# Interface mutations in a minibinder against nitrogen regulatory protein P-II

The target is nitrogen regulatory protein P-II from the Terrabacteria group.

Target sequence: MSKYDLIIVICNHGFSEEVMETAKSHGARGGTIMHGRGTAAHEVKKFFGITISPEKDIILIVVEEQYTNPIMQAINSEHGINKEPHAICLSLPVDDTIGFNFDSQE

Starting binder sequence: SMNLYILIEIDPNKKEYEEGEDGGFRLYEYDKKEELIKKVKELIEEDKDKDYKYIVYDSEKGEAKLVSTLEEVLEFLNN

Predicted structure:
Amino acid sequence: MSKYDLIIVICNHGFSEEVMETAKSHGARGGTIMHGRGTAAHEVKKFFGITISPEKDIILIVVEEQYTNPIMQAINSEHGINKEPHAICLSLPVDDTIGFNFDSQE
Amino acid sequence: SMNLYILIEIDPNKKEYEEGEDGGFRLYEYDKKEELIKKVKELIEEDKDKDYKYIVYDSEKGEAKLVSTLEEVLEFLNN
């Protein structure tokens, strides 16, 4: 039975610090911010009929499982799909992350 | 709404970046799971000598999973 979850937040480039602050406000102790883009397969999903090149940040946050939903809900509310960061939150149990090495704090 | 499938290839040892550096991940977005399956086949073979991790997100399920093999991908996407 997992006690920790990994939260993965994908957001528009430039918003990772704002997203991290929201996460810390709801129980996260910190996380790792990575930068990236869909450079190999940029078949961008057209939501409004526009091809969008996804320049993104990914934020990796390890939390005790009781904080997972409050954090994801806060990020969706403050930074979600209808906000400038266009954040998408994913989660998975940490038991499935064997071999990851996270920097726990910035 | 629309189907979205996300594949994230992560280098877990790339923890920092400087302006102008490649990040520690590659992100692939598809609206068809078959395209994601094809790409993950390619990446697993290409990366077999590396300590990379893969995450698959299926928006119909609202779920993500860490995967290491094609069998795990197929099991996740087809259940």

All structures and binding effects described here are computed, and none is measured.

## The binder's sheet and adjoining loops

Round 1 tests G24T/K53V/L66Q, a variant predicted to bind far better than the starting design, and it becomes the baseline. In the binder's fourth strand, L66 lies against target D96 and T97, whereas Q66 lies against T97 and I98 and hydrogen-bonds to the I98 backbone. In the third strand, K53 contacts target G99 and F100, and V53 keeps only F100, an aromatic ring that plausibly suits an uncharged neighbour. Binder loop position 24 grazes target M34 and H35 both before and after. The new hydrogen bond may contribute, but no single mutation can be credited.

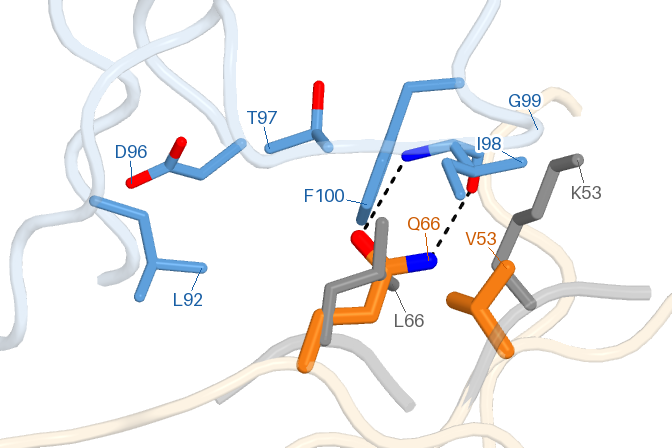
Binder mutations L66Q and K53V near target T97, I98 and F100, with old side chains in gray, new ones in orange and target residues in blue. Throughout, dashed lines are the polar contacts of just the one model drawn; a bond that most other predictions lack is treated as absent in the text.

With K14L/Y28A in round 2, predicted binding comes out weaker than for the baseline, and the pair is discarded. Binder loop residue K14 only brushes target M34, while L14 reaches target F100. In the second strand, A28 still meets target E43, but with a much smaller side chain than tyrosine. The binder shifts, separating its P12 from target F100 and its L27 from target K56. These losses may outweigh the new leucine contact.

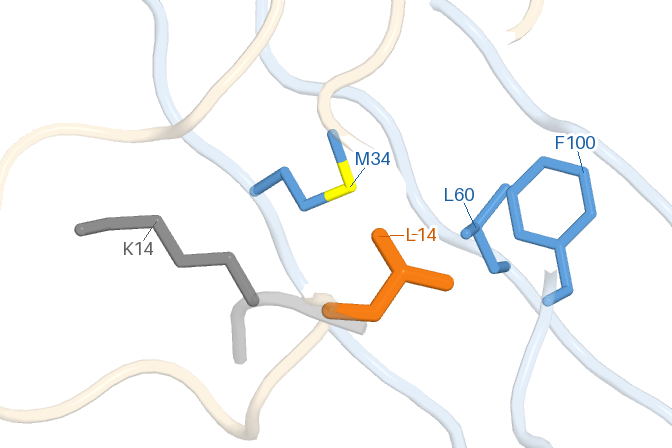
Binder mutation K14L with target M34, L60 and F100.

As a variant of the baseline, I8L/K14L in round 3 is predicted to be a stronger binder, and both mutations are carried forward. Binder L14 now rests against target T32, F100 and F102, a largely nonpolar setting that should suit leucine better than lysine. In the first strand, binder position 8 trades target I10 and I58 for target I8. Because K14L also appears in round 2, the contrast suggests that Y28A is harmful, that I8L is helpful, or both.

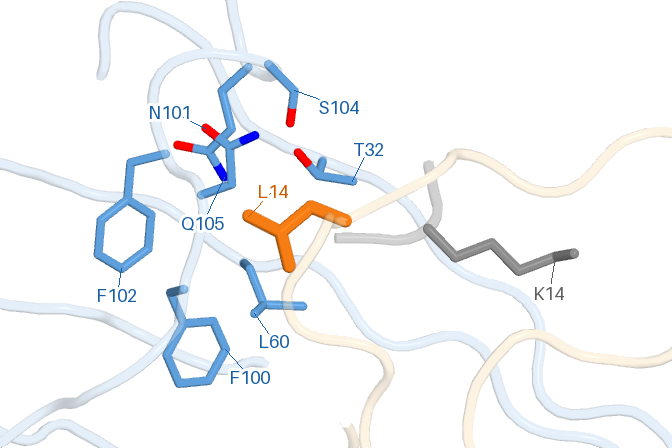
Binder mutation K14L among target residues including T32, F100 and F102.

In round 4, the computed effect of I6V/L8F on affinity is severely detrimental. In the baseline, binder I6 contacts target I10 and binder L8 contacts target I8. The variant cannot be placed on the target with confidence, so its contacts are unknown. Shortening one aliphatic side chain while replacing its neighbour with a rigid ring may spoil the fit, even though both remain hydrophobic.

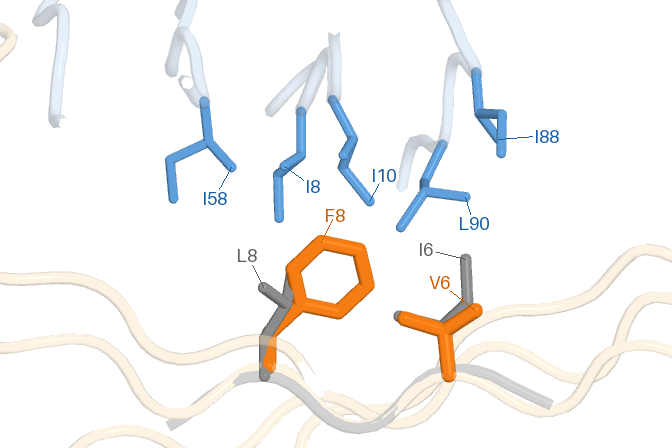
Binder mutations L8F and I6V, overlaid on the earlier design's pose, with target I8, I10, I58, I88 and L90.

## The binder loop beside target H35

The Y17Q/Y30E variant of round 5 brings neither gain nor loss in predicted binding, and the baseline stands. Binder Y17 rests on target H35, whereas Q17 only skims target I33, M34 and H35. Binder position 30 exchanges a marginal contact with target H42 for an equally marginal one with K45. Neither tyrosine ring appears essential in this baseline.

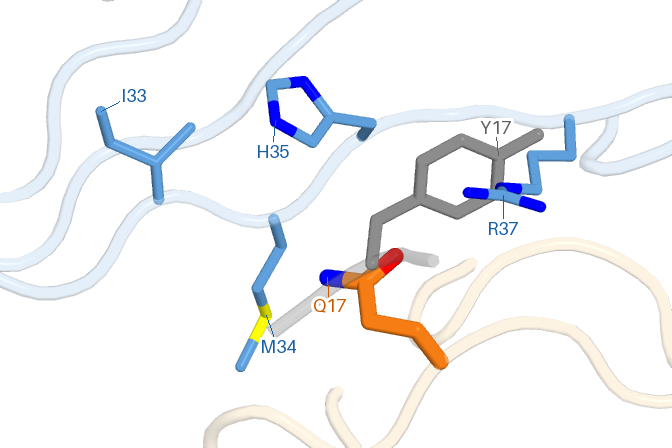
Binder mutation Y17Q, with the old binder overlaid on the new pose, near target I33, M34, H35 and R37.

With Y17D alone in round 6, modelled binding comes out stronger than for the baseline, and the mutation is kept. Binder D17 gives up the contact with target H35 and finds no stable replacement. The gains lie in the second strand, where binder L27 now forms backbone hydrogen bonds with target A41 and E43 and lies against H42. Removing the ring may let the binder settle into this strand pairing, although the contacts do not show how the aspartate brings that about.

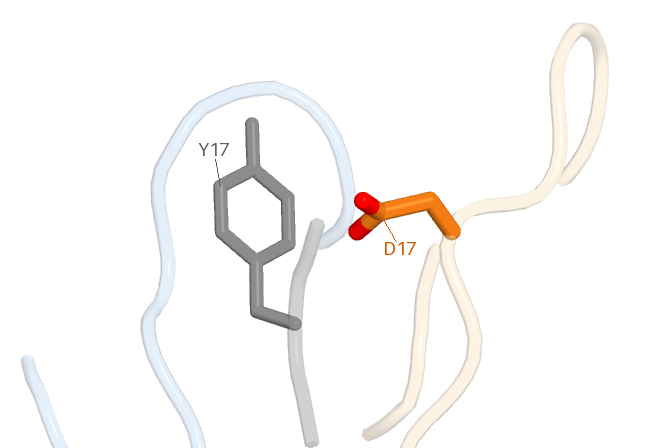
Binder mutation Y17D, with the old binder overlaid on the new pose and no target residue near enough to be drawn.

## The strand pairing around binder E29

As a variant of this baseline, P12L/E29R in round 7 is expected to be a far weaker binder. Binder P12 normally sits against target G99 and F100. Binder E29 continues the strand pairing through backbone hydrogen bonds to target E43 and K45, and it also contacts V44. No reliable pose emerges for the variant. Either the loss of proline's restraint on the loop or the charge reversal near target K45 and K46 could be responsible.

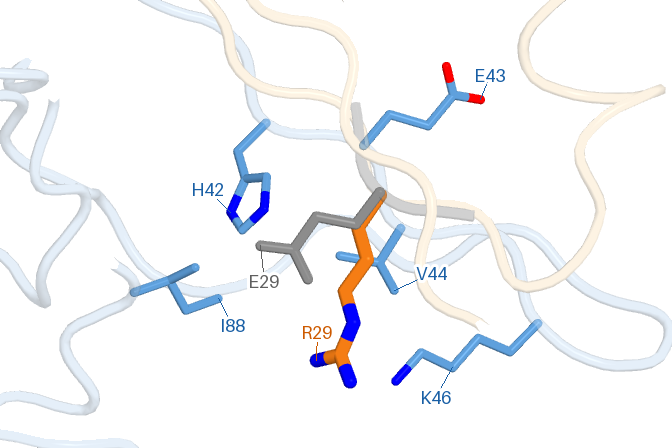
Binder mutation E29R, overlaid on the earlier design's pose, with target H42, E43, V44 and K46.

In round 8, the predicted effect of E29F/Q66I on affinity is strongly detrimental, and the binding geometry is again uncertain. Isoleucine cannot make the side-chain hydrogen bond that binder Q66 offers to the backbone of target I98. Phenylalanine, meanwhile, puts a bulky ring where binder E29 meets target V44. Two separate polar sites change at once, so their shares of the loss are unresolved.

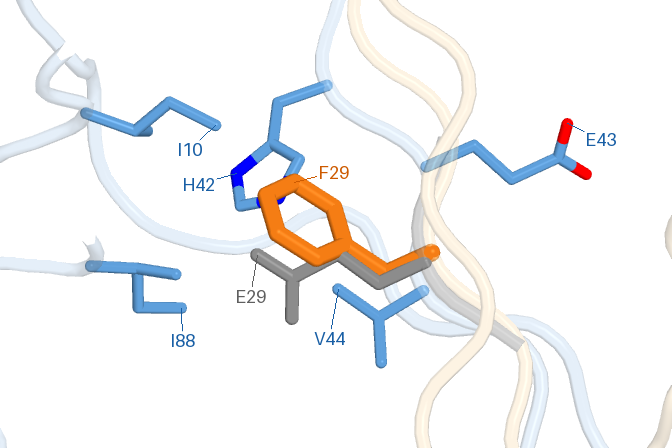
Binder mutation E29F, overlaid on the earlier design's pose, with target H42, E43, V44 and I88.

The L8I/E29M/Q66L variant of round 9 is dropped, as it is predicted to bind far worse. Binder M29 touches target A40 instead of pairing with E43 and K45. Binder L66 lacks the hydrogen bond to target I98 and only grazes L92, while binder I8 keeps target I58 but loses target I8. In the shifted pose, binder L4 and A64 gain target I88 and L92, respectively, but binder I6, I10 and P12 lose target I88, F100 and G99. The new nonpolar contacts apparently do not make up for the original arrangement.

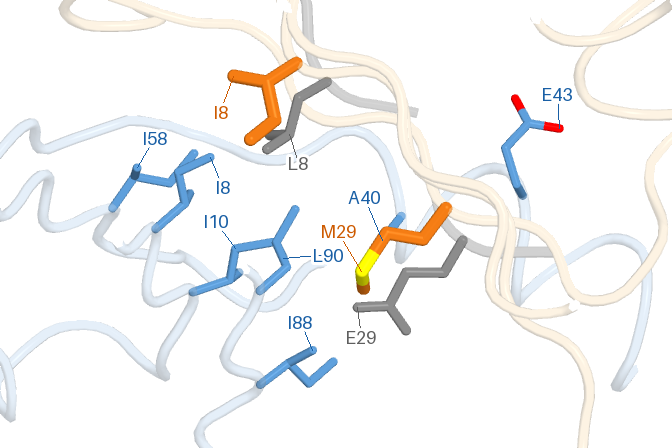
Binder mutations E29M and L8I with target residues including I8, A40, E43 and I58.

## The patch around target M34 and the neighbouring strand

With I10V/K39R in round 10, computed binding comes out far weaker than for the baseline. Binder I10 spans target M34 and F100, but the shorter valine reaches only M34. In the binder's helix, K39 forms a salt bridge with target E43, which R39 does not reproduce despite having the same charge. The pose moves, with binder L27 losing target H42 and its backbone bond to E43, and binder Y28 also losing E43. Even conservative mutations can evidently be costly together.

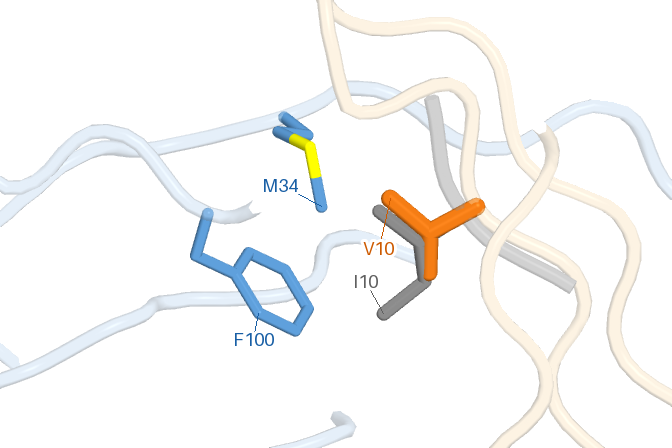
Binder mutation I10V with target M34 and F100.

As a variant of the baseline, T24M/F25M in round 11 is predicted to be a much weaker binder. Binder T24 makes only glancing contact with target M34, whereas F25 in the second strand covers target M34, H35, G36 and I58. The variant yields no dependable pose. Loss of the broad aromatic face is the likelier cause, although the mutations are not tested separately.

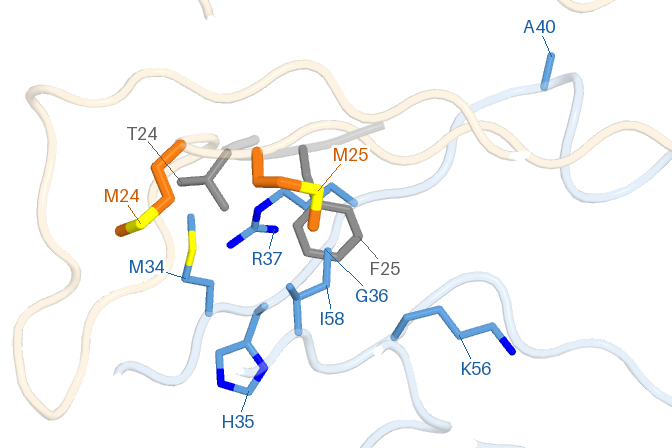
Binder mutations F25M and T24M with target residues including M34, H35, G36 and I58.

In round 12, the modelled effect of R26E/Y30F on affinity is highly detrimental. The faint contact of binder position 26 moves from target A41 to R37 and T39, and binder F30 lies on target A41 where Y30 lay on K45. Binder L27 loses target H42 and its backbone bonds to A41 and E43, instead touching G38 and bonding to T39. Binder F25 gains target K56. The second strand thus seems to pair with a different, less favourable stretch of the target.

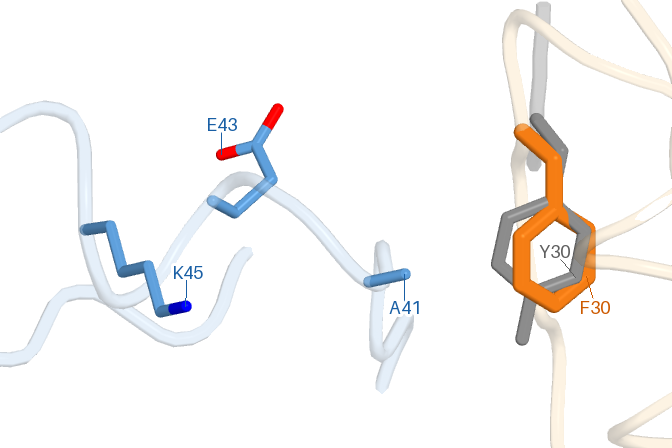
Binder mutation Y30F with target A41, E43 and K45.

## The paired strand and the binder's peripheral loops

The L8I/D31Q variant of round 13 is predicted to bind worse and is set aside. As in round 9, binder I8 retains target I58 but misses target I8, suggesting that leucine's shape bridges the two better. Binder loop residue D31 lightly touches target K45, K46 and F47, and Q31 brushes only F47. Binder E29 also loses both backbone bonds, and binder Y30 loses target K45. Removing a negative charge near the two target lysines may loosen this end of the pairing.

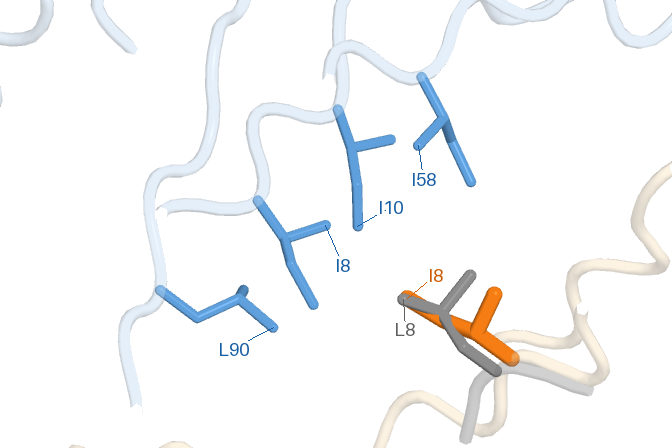
Binder mutation L8I with target I8, I10, I58 and L90.

With K15L/E29N/V53I in round 14, expected binding comes out far weaker than for the baseline, and the complex cannot be modelled with confidence. In the baseline, binder K15 has no stable partner, V53 contacts target F100, and E29 pairs with target E43 and K45. Asparagine could in principle make the same backbone bonds, so the loss may reflect glutamate's charge or length, crowding at binder position 53, or an indirect effect of the loop mutation.

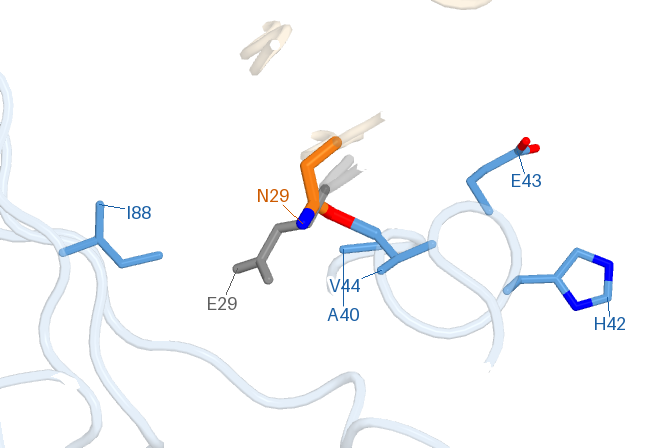
Binder mutation E29N with target A40, H42, E43, V44 and I88.

As a variant of the baseline, D22E/E29M in round 15 is computed to be a far weaker binder. Binder position 22 makes no lasting target contact with either acidic residue. Binder M29 leaves the strand pairing for target F48, and the pose shifts, parting binder I6 from target I10 and I88 and binder L8 from target I8. Alongside the other losses involving position 29, this points to E29M, though without isolating it.

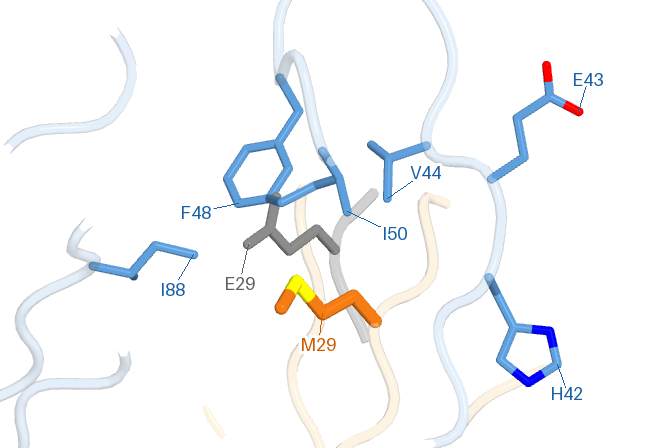
Binder mutation E29M with target residues including E43, V44 and F48.

In round 16, the predicted effect of K15R/K39Q on affinity is detrimental. Neither lysine nor arginine at binder position 15 engages the target steadily, while the neutral Q39 forfeits the salt bridge to target E43. Binder L27 again moves from target A41, H42 and E43 to G38 and T39, and binder Y28 picks up target T39. Together with round 10, this suggests that binder K39 helps hold the paired strands in register.

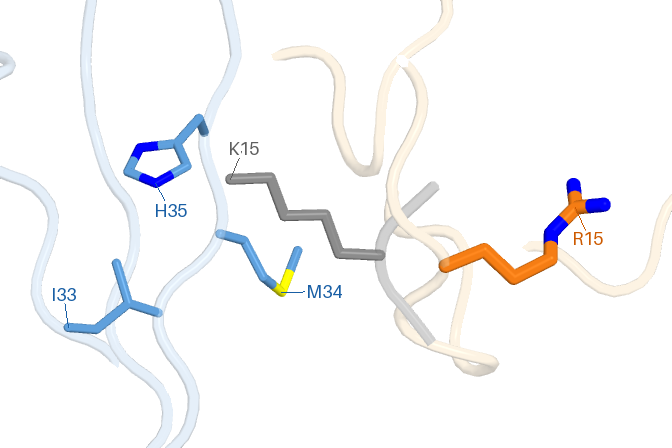
Binder mutation K15R with target I33, M34 and H35.

## The interface as a whole

The best design is the baseline set in round 6. It carries I8L/K14L/Y17D/G24T/K53V/L66Q, has a confidently modelled interface, and is predicted to bind far better than the starting design.

Final binder sequence: SMNLYILLEIDPNLKEDEEGEDGTFRLYEYDKKEELIKKVKELIEEDKDKDYVYIVYDSEKGEAKQVSTLEEVLEFLNN

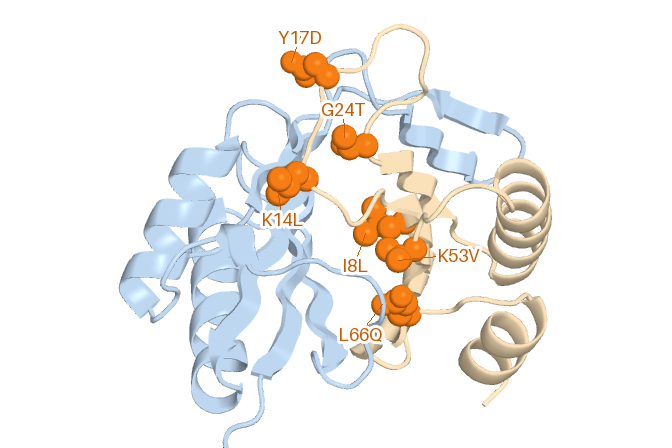
The final complex, with the target in pale blue, the binder in pale orange and side chains that differ from the start as orange spheres.

The predictions favour a closely fitted nonpolar face against target I8, I10, I58, I88 and L90, supplied by the binder's aliphatic I6, L8, L27 and I55 and aromatic F25 and Y57. Binder I10 and F25 cover target M34, while binder I10, P12 and V53 surround target F100. Binder L14 arrives with a predicted gain but is not among the final model's main contacts.

They also favour polar anchors around this face. The backbones of binder L27 and E29 pair with target A41, E43 and K45, supported by tyrosines at binder positions 28 and 30 and by salt bridges from binder K39 to target E43 and binder E35 to target K45. Binder Q66 offers an amide to the backbone of target I98, and aspartate is preferred to tyrosine at binder position 17, apparently indirectly.

The predictions disfavour variants that resize binder positions 6, 8 or 10, remove the F25 ring, or replace binder E29, K39 or Q66, although each of these mutations is seen only in combination with others. New hydrophobic contacts are not expected to help when they come at the cost of the strand pairing.